# Tuning a nanobody against a fish lectin

The starting design was a 122-residue nanobody set against a bulb-type lectin domain-containing protein from Clupeocephala. All structures and binding outcomes here are computational predictions, not assay results.

Target sequence: MSKNYMSTERILLKEDYLLSNNGQFKAIFQTDGNFVLYGWGRVVWASNTVNKDAQRLILQKDGNLVIYTKQDHPIWSSNTARCNNTQRGHLTLTDKGTLELYRDREVIWTS

Starting nanobody: QWQLVESGGGLVQAGGSLRLSCTASGFIFSILDMGWYRQTAGNEREWVAFIWDDGVTAYADSVKGRFTISRDNAKNTVYLQMNSLKPEDTAVYYCAATLIRRYSGGRLPIYWGQGTPVTVSS

Backbone model:
Amino acid sequence: MSKNYMSTERILLKEDYLLSNNGQFKAIFQTDGNFVLYGWGRVVWASNTVNKDAQRLILQKDGNLVIYTKQDHPIWSSNTARCNNTQRGHLTLTDKGTLELYRDREVIWTS
Amino acid sequence: QWQLVESGGGLVQAGGSLRLSCTASGFIFSILDMGWYRQTAGNEREWVAFIWDDGVTAYADSVKGRFTISRDNAKNTVYLQMNSLKPEDTAVYYCAATLIRRYSGGRLPIYWGQGTPVTVSS
């Protein structure tokens, strides 16, 4: 059973996905390297990282959500890095079809 | 050439049950995401239920607890079991299919069946 969230330092590899609790939305890191949020029959949001050598999606301990190549080049980010010590965070796919990035209880990015 | 063929529609009294079937051909069925929509005259098609390729289901609020979507990949068939039918469920029911693995821009294609009419009398 897939989860609707990922915690800090977790990685999505190709074909991994998040699924909303109501089952209506799926966010997939695709084999072509795109990270795409679907409702059934429609695209809600995409990172638009097709064919950019994407290898992994990671929620970093600095709070940044980043897609990297195998050579560790960032090709997309939420641009939410903070220089301080790490806080607990998570990325959640909501039942309304949004990705929400949390630092503690605060939403710091949405799709 | 692909095809989606619905069956199982008809006339039923309120409180009754129907089971709709949709058989797909010309697809790799195990990777399809399947759904049921319905349409009344003068209105847009309304989502009813869907089932992802991995078997996870979702339902419109108006049908939760009464309708069940399921799939049989060996028979390339998706089902909609409709229980406790109400006159408000009267509509033409459409099978629909989509593939979500390869979005890279443009529109996501949806494949539609021809529809099967359902009438629920009071």
């Amino acid at each position: 059973m897939s989860k609707n969230y990922m915690s800090t330092e977790r990685i999505l590899l190709k074909e991994d996905y998040l699924l909303s609790n109501n089952g209506q939305f799926k966010a997939i890191f695709q084999t072509d390297g795109n990270f795409v949020l679907y409702g059934w029959g429609r695209v809600v949001w995409a990172s638009n990282t097709v064919n950019k050598d994407a290898q992994r999606l990671i929620l970093q301990k600095d709070g940044n959500l980043v897609i990297y190549t195998k050579q560790d080049h960032p090709i997309w980010s939420s641009n939410t890095a903070r220089c301080n010590n790490t806080q607990r965070g998570h990325l959640t796919l909501t039942d309304k079809g949004t990705l929400e990035l949390y630092r503690d209880r605060e939403v710091i990015w949405t799709s | 050439q692909w095809q989606l063929v619905e069956s199982g529609g008809g006339l039923v009294q309120a409180g009754g049950s129907l089971r709709l079937s949709c058989t797909a051909s010309g697809f790799i069925f195990s990777i399809l995401d399947m759904g049921w929509y319905r349409q009344t005259a003068g209105n847009e098609r309304e989502w009813v239920a869907f089932i992802w390729d991995d078997g996870v289901t979702a339902y419109a609020d108006s049908v939760k607890g009464r309708f069940t979507i399921s799939r049989d990949n060996a028979k390339n068939t998706v089902y909609l079991q409709m229980n406790s039918l109400k006159p408000e469920d009267t509509a033409v029911y459409y099978c629909a299919a989509t593939l979500i693995r390869r979005y890279s821009g443009g529109r996501l294609p949806i494949y539609w069946g021809q529809g099967t009419p359902v009438t629920v009398s009071s």

Residues are numbered sequentially along each chain, not by an antibody scheme.

The nanobody sat across several target strands and their connecting loops, using all three of its binding loops (CDRs). Its D33, Y37, F50, W52, A96, T98 and I110 gathered around the target's W40. In CDR2, D53 and D54 formed salt bridges with target K26, while CDR3 laid I100, Y103 and L108 around target Y38.

Each step mutated the best design so far, called the reference.

## 1. T98V and L108A

The CDR3 mutations T98V and L108A were predicted to impair binding severely. T98 had rested on target W40 and G41, and L108 had covered target Y38 and G41 through V43. The variant could not be placed reliably. Losing a hydroxyl, losing leucine's hydrophobic bulk, or both could have been responsible, and the starting design remained the reference.

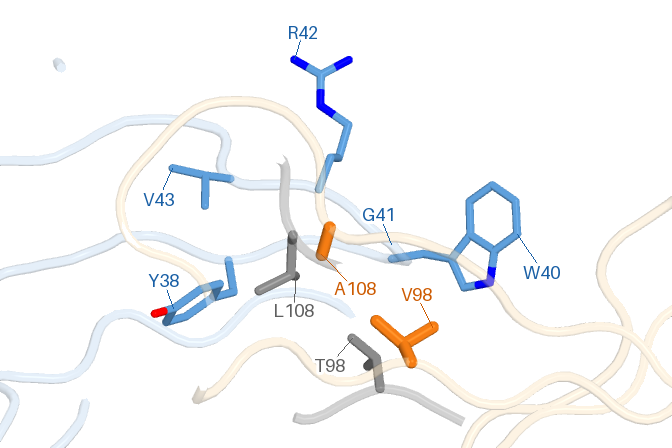
T98V and L108A beside target Y38 and W40 through V43, with old side chains gray, new ones orange and target residues blue. Here and below, any dashes link polar atoms that lie close in one sampled model; the text counts only contacts that most of the models share.

## 2. A58G and L99D

With A58G in CDR2 and L99D in CDR3, the nanobody was expected to be a weaker binder. A58 had grazed target N22, G23 and Q24, whereas glycine brushed only N22. Position 99 made no lasting contact in either form. Among other shifts, binder W52 left target W40 and binder D54 lost its salt bridge. Neither mutation was kept.

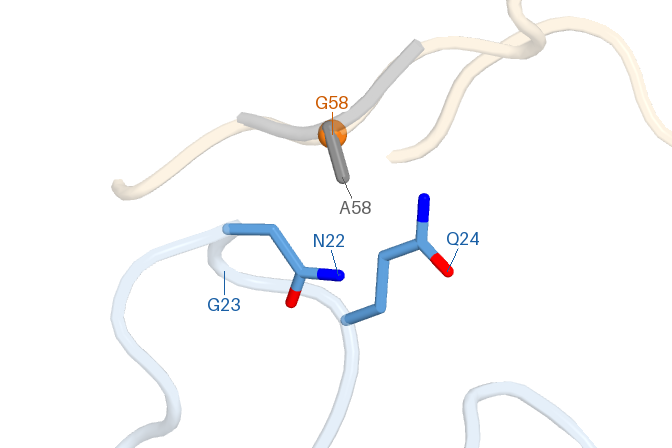
A58G next to target N22, G23 and Q24.

## 3. I100G

I100G, in CDR3, was predicted to improve binding and became the new reference. Glycine gave up isoleucine's packing against target I28 and Y38 but kept the backbone hydrogen bond to Y38. That tyrosine also gained packing from binder W52 and a backbone hydrogen bond from binder R102. Removing a branched side chain may have let the loop settle better, even though binder R101 now approached the similarly positive target K26.

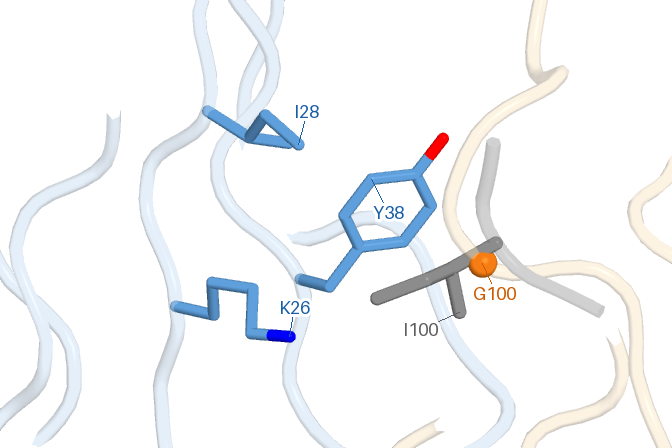
I100G with target K26, I28 and Y38.

## 4. F50I and R102Y

Adding F50I in CDR2 and R102Y in CDR3 gave what was expected to be a stronger binder, and both were carried forward with I100G. Isoleucine leaned on target W40 as phenylalanine had, and position 102 kept its backbone hydrogen bond to target Y38. Another bond to Y38 passed from the backbone of binder G100 to that of R101. These similar contacts do not explain the gain, and neither mutation was tested alone.

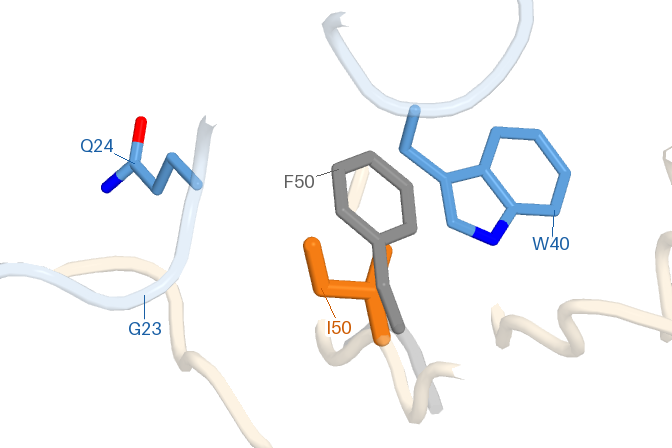
F50I near target G23, Q24 and W40.

## 5. Y103M

A large loss of binding was predicted for Y103M in CDR3. The tyrosine had lain against target V36, Y38, V43 and A46, with backbone hydrogen bonds to target Q30, N34 and Y38. With methionine, no dependable arrangement emerged, suggesting that a flexible chain could not stand in for the flat ring.

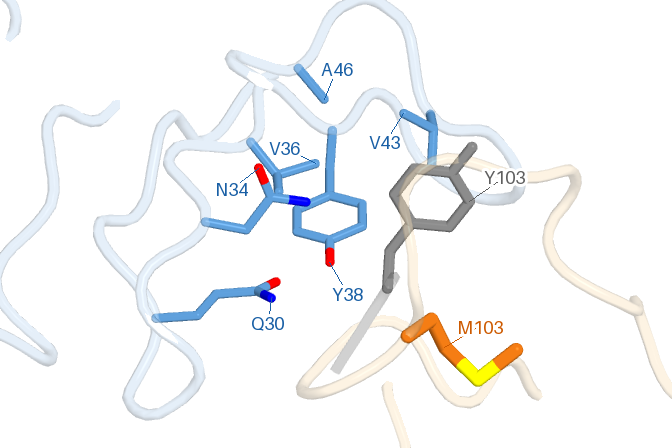
Y103M among target Q30, N34, V36, Y38, V43 and A46.

## 6. Y103L

Y103L, at the same position, was expected to make a much weaker binder. Its placement on the target was also uncertain. Leucine might seem suited to the target's V36, V43 and A46, but it is shorter than tyrosine and has neither ring nor hydroxyl. Hydrophobicity alone was apparently insufficient.

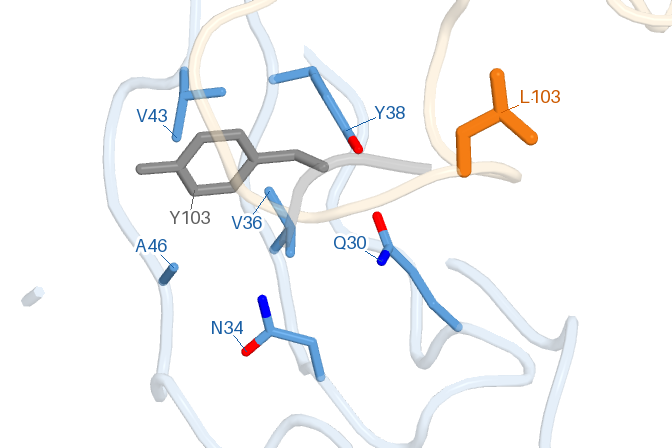
Y103L laid onto the reference pose, near target Q30, N34, V36, Y38, V43 and A46.

## 7. I50R

The CDR2 mutation I50R was predicted to impair binding heavily. Isoleucine, like phenylalanine before it, had offered target W40 a nonpolar surface. The arginine variant had no trustworthy bound structure, perhaps because a long, charged side chain was hard to bury in this crowded spot.

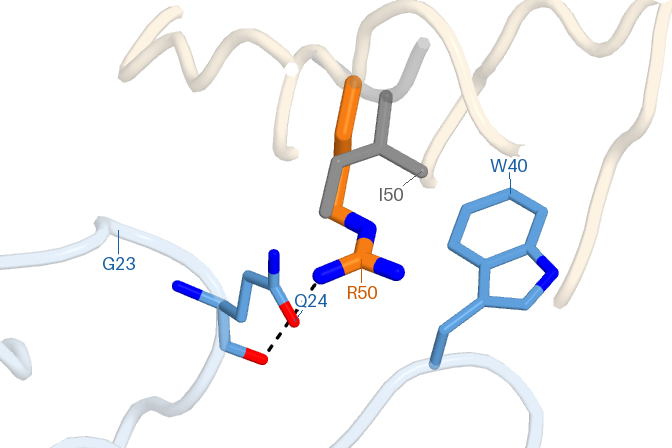
I50R beside target G23, Q24 and W40.

## 8. Y103T

With Y103T in CDR3, the design was expected to be a far weaker binder. Threonine held none of tyrosine's contacts, probably being too short to reach the target's strands. Nearby, binder R101 lost its hold on target I28 and Y38. A restored salt bridge from binder D54 to target K26 did not compensate.

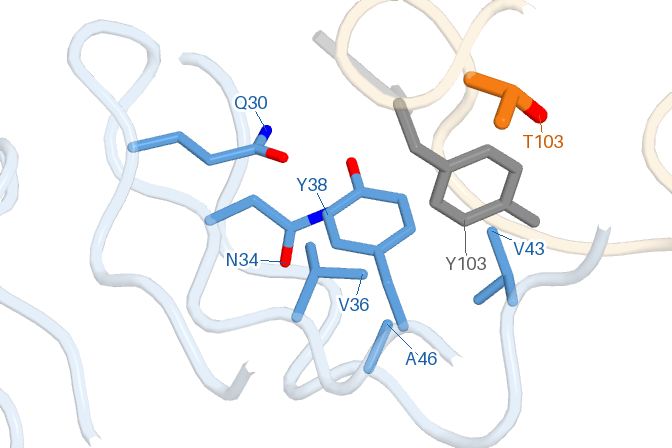
Y103T with target Q30, N34, V36, Y38, V43 and A46.

## 9. D33G

D33G removed a CDR1 side chain and was predicted to impair binding sharply. Aspartate had sat against target W40. Glycine made no persistent contact, and the nanobody adopted a different pose. The lost packing or a looser backbone may have unsettled the cluster around W40.

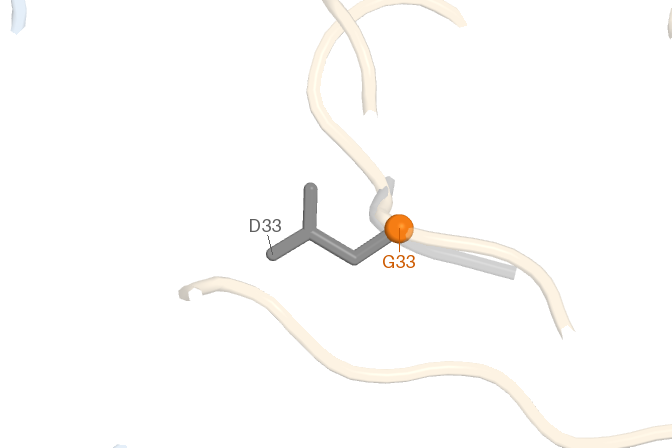
D33G with the old binder laid onto the new pose and no target residue close enough to draw.

## 10. W52E and D54F

Pairing W52E with D54F in CDR2 was expected to yield a weaker binder. W52 had touched target F25, K26, Y38 and W40 and hydrogen-bonded to the backbone of G23, while D54 had hydrogen-bonded to target Y17. In the variant's altered pose, glutamate found no stable partner and phenylalanine met target E15 and I28. That new packing seemingly fell short of what was lost.

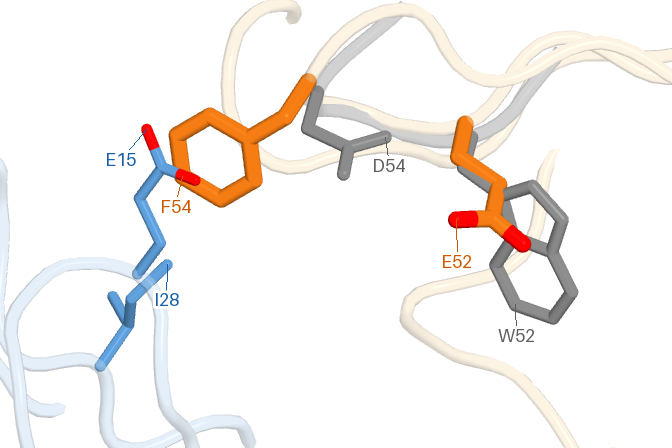
W52E and D54F with target E15 and I28, the old binder laid onto the new pose.

## 11. A58G and I110V

Together, A58G in CDR2 and I110V in CDR3 were predicted to impair binding greatly. In this reference A58 sat against target G23, but glycine only skimmed that loop. The shorter valine kept target G41 and lost W40, which binder D33 also left. New hydrogen bonds from binder Y37 and Y59 to the target backbone did not rescue the pair.

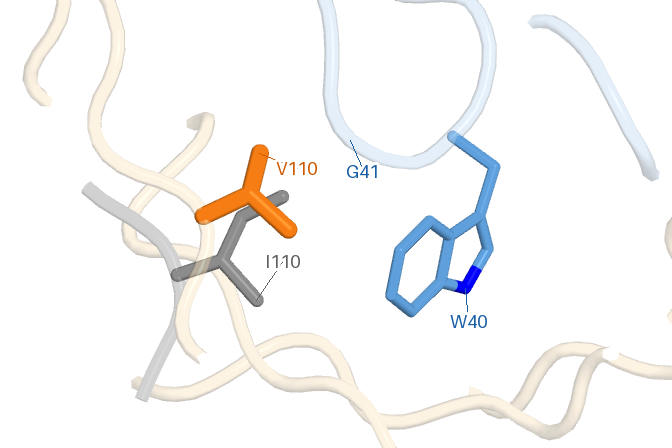
I110V beside target W40 and G41.

## 12. Y103F

Y103F removed just a hydroxyl from CDR3, and the result was expected to be a much weaker binder. Phenylalanine retained target Y38 and V43 but lost the hydrogen bonds to Q30 and N34 and the packing against V36 and A46. Binder S104 also slipped off target V50. The hydroxyl probably helped seat this stretch of loop on a partly polar surface.

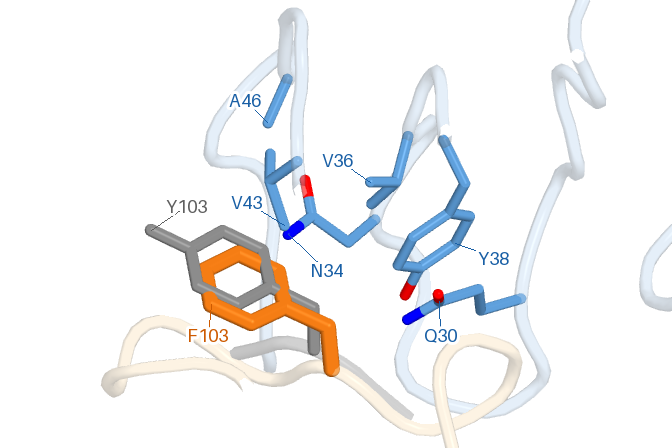
Y103F among target Q30, N34, V36, Y38, V43 and A46.

## 13. A58G

On its own, A58G was predicted to impair binding substantially. Alanine's contact with target G23 dwindled to a light brush with N22 and G23, and binder D33 and M34 both lost contact with target W40. Despite gains elsewhere, including a backbone hydrogen bond from binder Y59 to target N22, the missing methyl group appeared to matter well beyond CDR2.

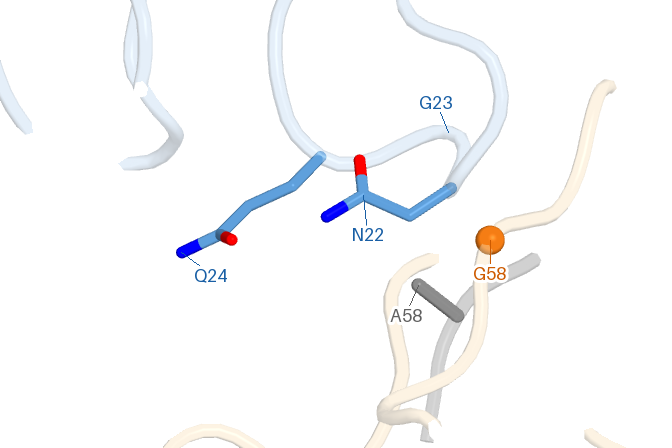
A58G alongside target N22, G23 and Q24.

## 14. R101Y

The CDR3 variant R101Y was expected to be a far weaker binder. Arginine had sat near the positive target K26, so a neutral residue might have relieved repulsion. However, it had also leaned on target I28 and made a backbone hydrogen bond to Y38. The tyrosine variant gave no reliable complex, leaving the cause unclear.

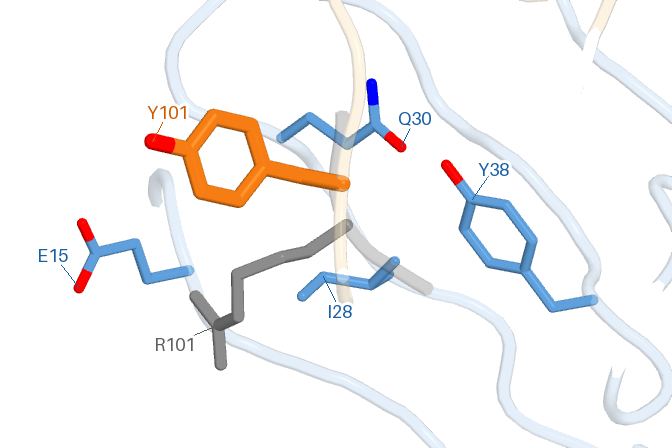
R101Y near target E15, I28, Q30 and Y38.

## 15. M34Q

In CDR1, M34Q was predicted to impair binding severely. Its backbone hydrogen bond to target W40 survived, although binder I110 lost contact with that tryptophan. This small change hardly explains the outcome. The side chain here usually points into a nanobody's core, where polar glutamine may have fitted poorly.

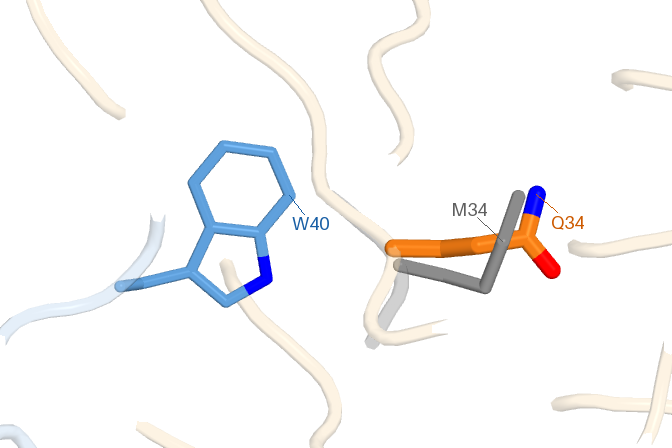
M34Q beside target W40.

## 16. G35D and S104Y

A much weaker binder was expected from G35D in CDR1 combined with S104Y in CDR3. G35 had just reached target W40, and S104 had rested on target V50. No convincing placement was found for the variant. A charge crowded near W40 or a bulky ring near V50 could each have been at fault.

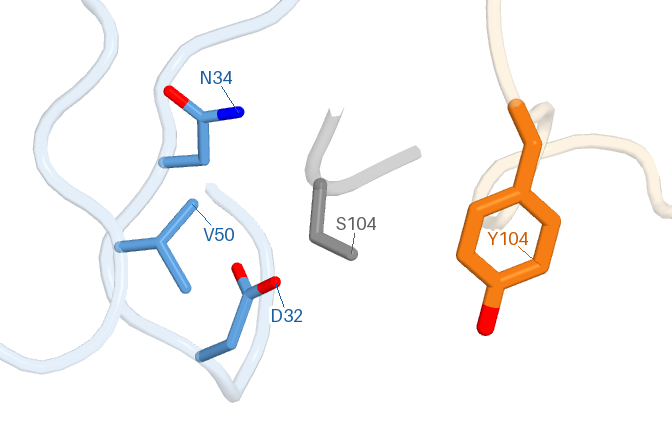
S104Y laid onto the reference pose, with target D32, N34 and V50.

## 17. A58H and S104H

A58H in CDR2 and S104H in CDR3 were jointly predicted to impair binding greatly. Where alanine had met target G23, H58 spread across N22 through Q24, hydrogen-bonding to Q24 and the backbone of N22. H104 traded target V50 for packing and a hydrogen bond with D32. The richer contacts do not account for the loss, though stripping water from polar groups may have cost more than the bonds repaid.

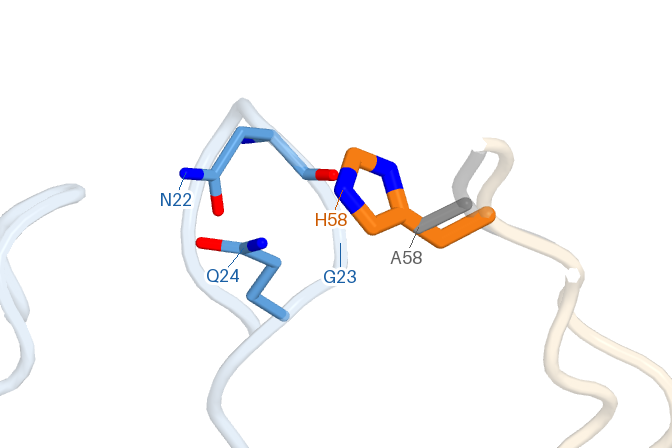
A58H with target N22, G23 and Q24.

## 18. W52V

W52V in CDR2 was expected to produce a far weaker binder. Valine touched target Y17 and L19 in place of tryptophan's partners G23, F25, K26, Y38 and W40. Binder D33 and M34 came away from target W40, with D33 instead forming a salt bridge to K26. A small side chain presumably could not span this part of the site, and the reference stood.

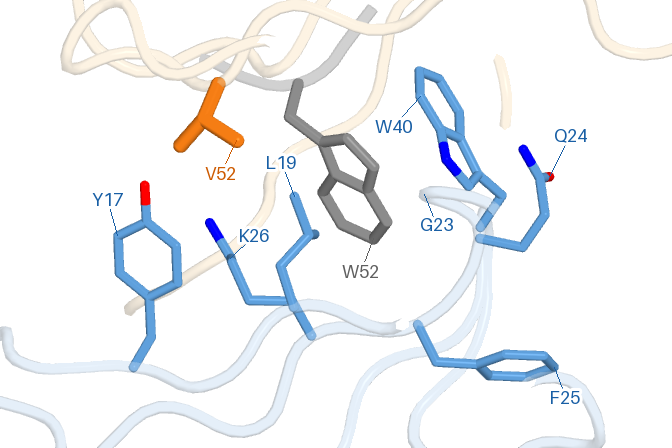
W52V amid target Y17, L19, G23 through K26, and W40.

## The resulting design

The best design was the reference from step 4, carrying F50I, I100G and R102Y. It was expected to be a much stronger binder than the start, though its modelled interface was only moderately confident.

Final nanobody: QWQLVESGGGLVQAGGSLRLSCTASGFIFSILDMGWYRQTAGNEREWVAIIWDDGVTAYADSVKGRFTISRDNAKNTVYLQMNSLKPEDTAVYYCAATLGRYYSGGRLPIYWGQGTPVTVSS

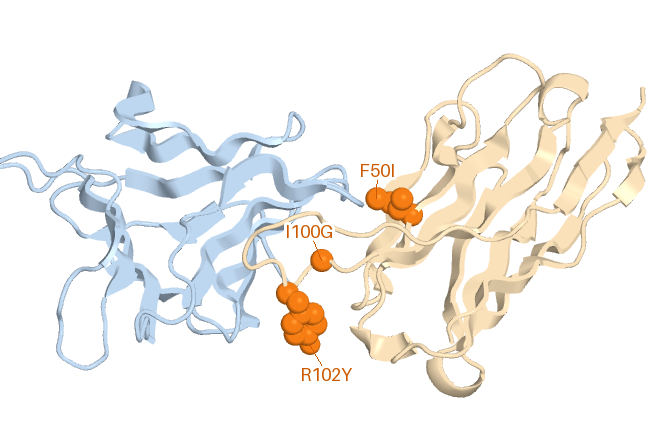
The whole final complex, with the target pale blue, the binder pale orange and the side chains changed from the start as orange spheres.

## What this target wants

The predictions favor a close enclosure of target W40, built from binder D33, Y37, I50, W52, A96, T98 and I110. Position 50 did best with a nonpolar side chain, and position 52 with tryptophan, whose broad ring can both pack and donate a hydrogen bond. At the edge, alanine at binder position 58 suited target G23. Binder D53 paired with target K26, though its importance went untested.

They also favor a CDR3 that brings its backbone to target Y38, with glycine at 100, arginine at 101 and tyrosine at 103. Methionine, leucine, threonine and even phenylalanine were poor substitutes at 103, suggesting that both ring and hydroxyl matter. Tyrosine at 102 is supported only in combination with isoleucine at 50.

In the binder, the predictions argue against arginine at 50, glutamine at 34, glycine at 33 or 58, and a small side chain at 52. They also give little reason to chase extra hydrogen bonds or salt bridges at the expense of the fit around target W40 and Y38.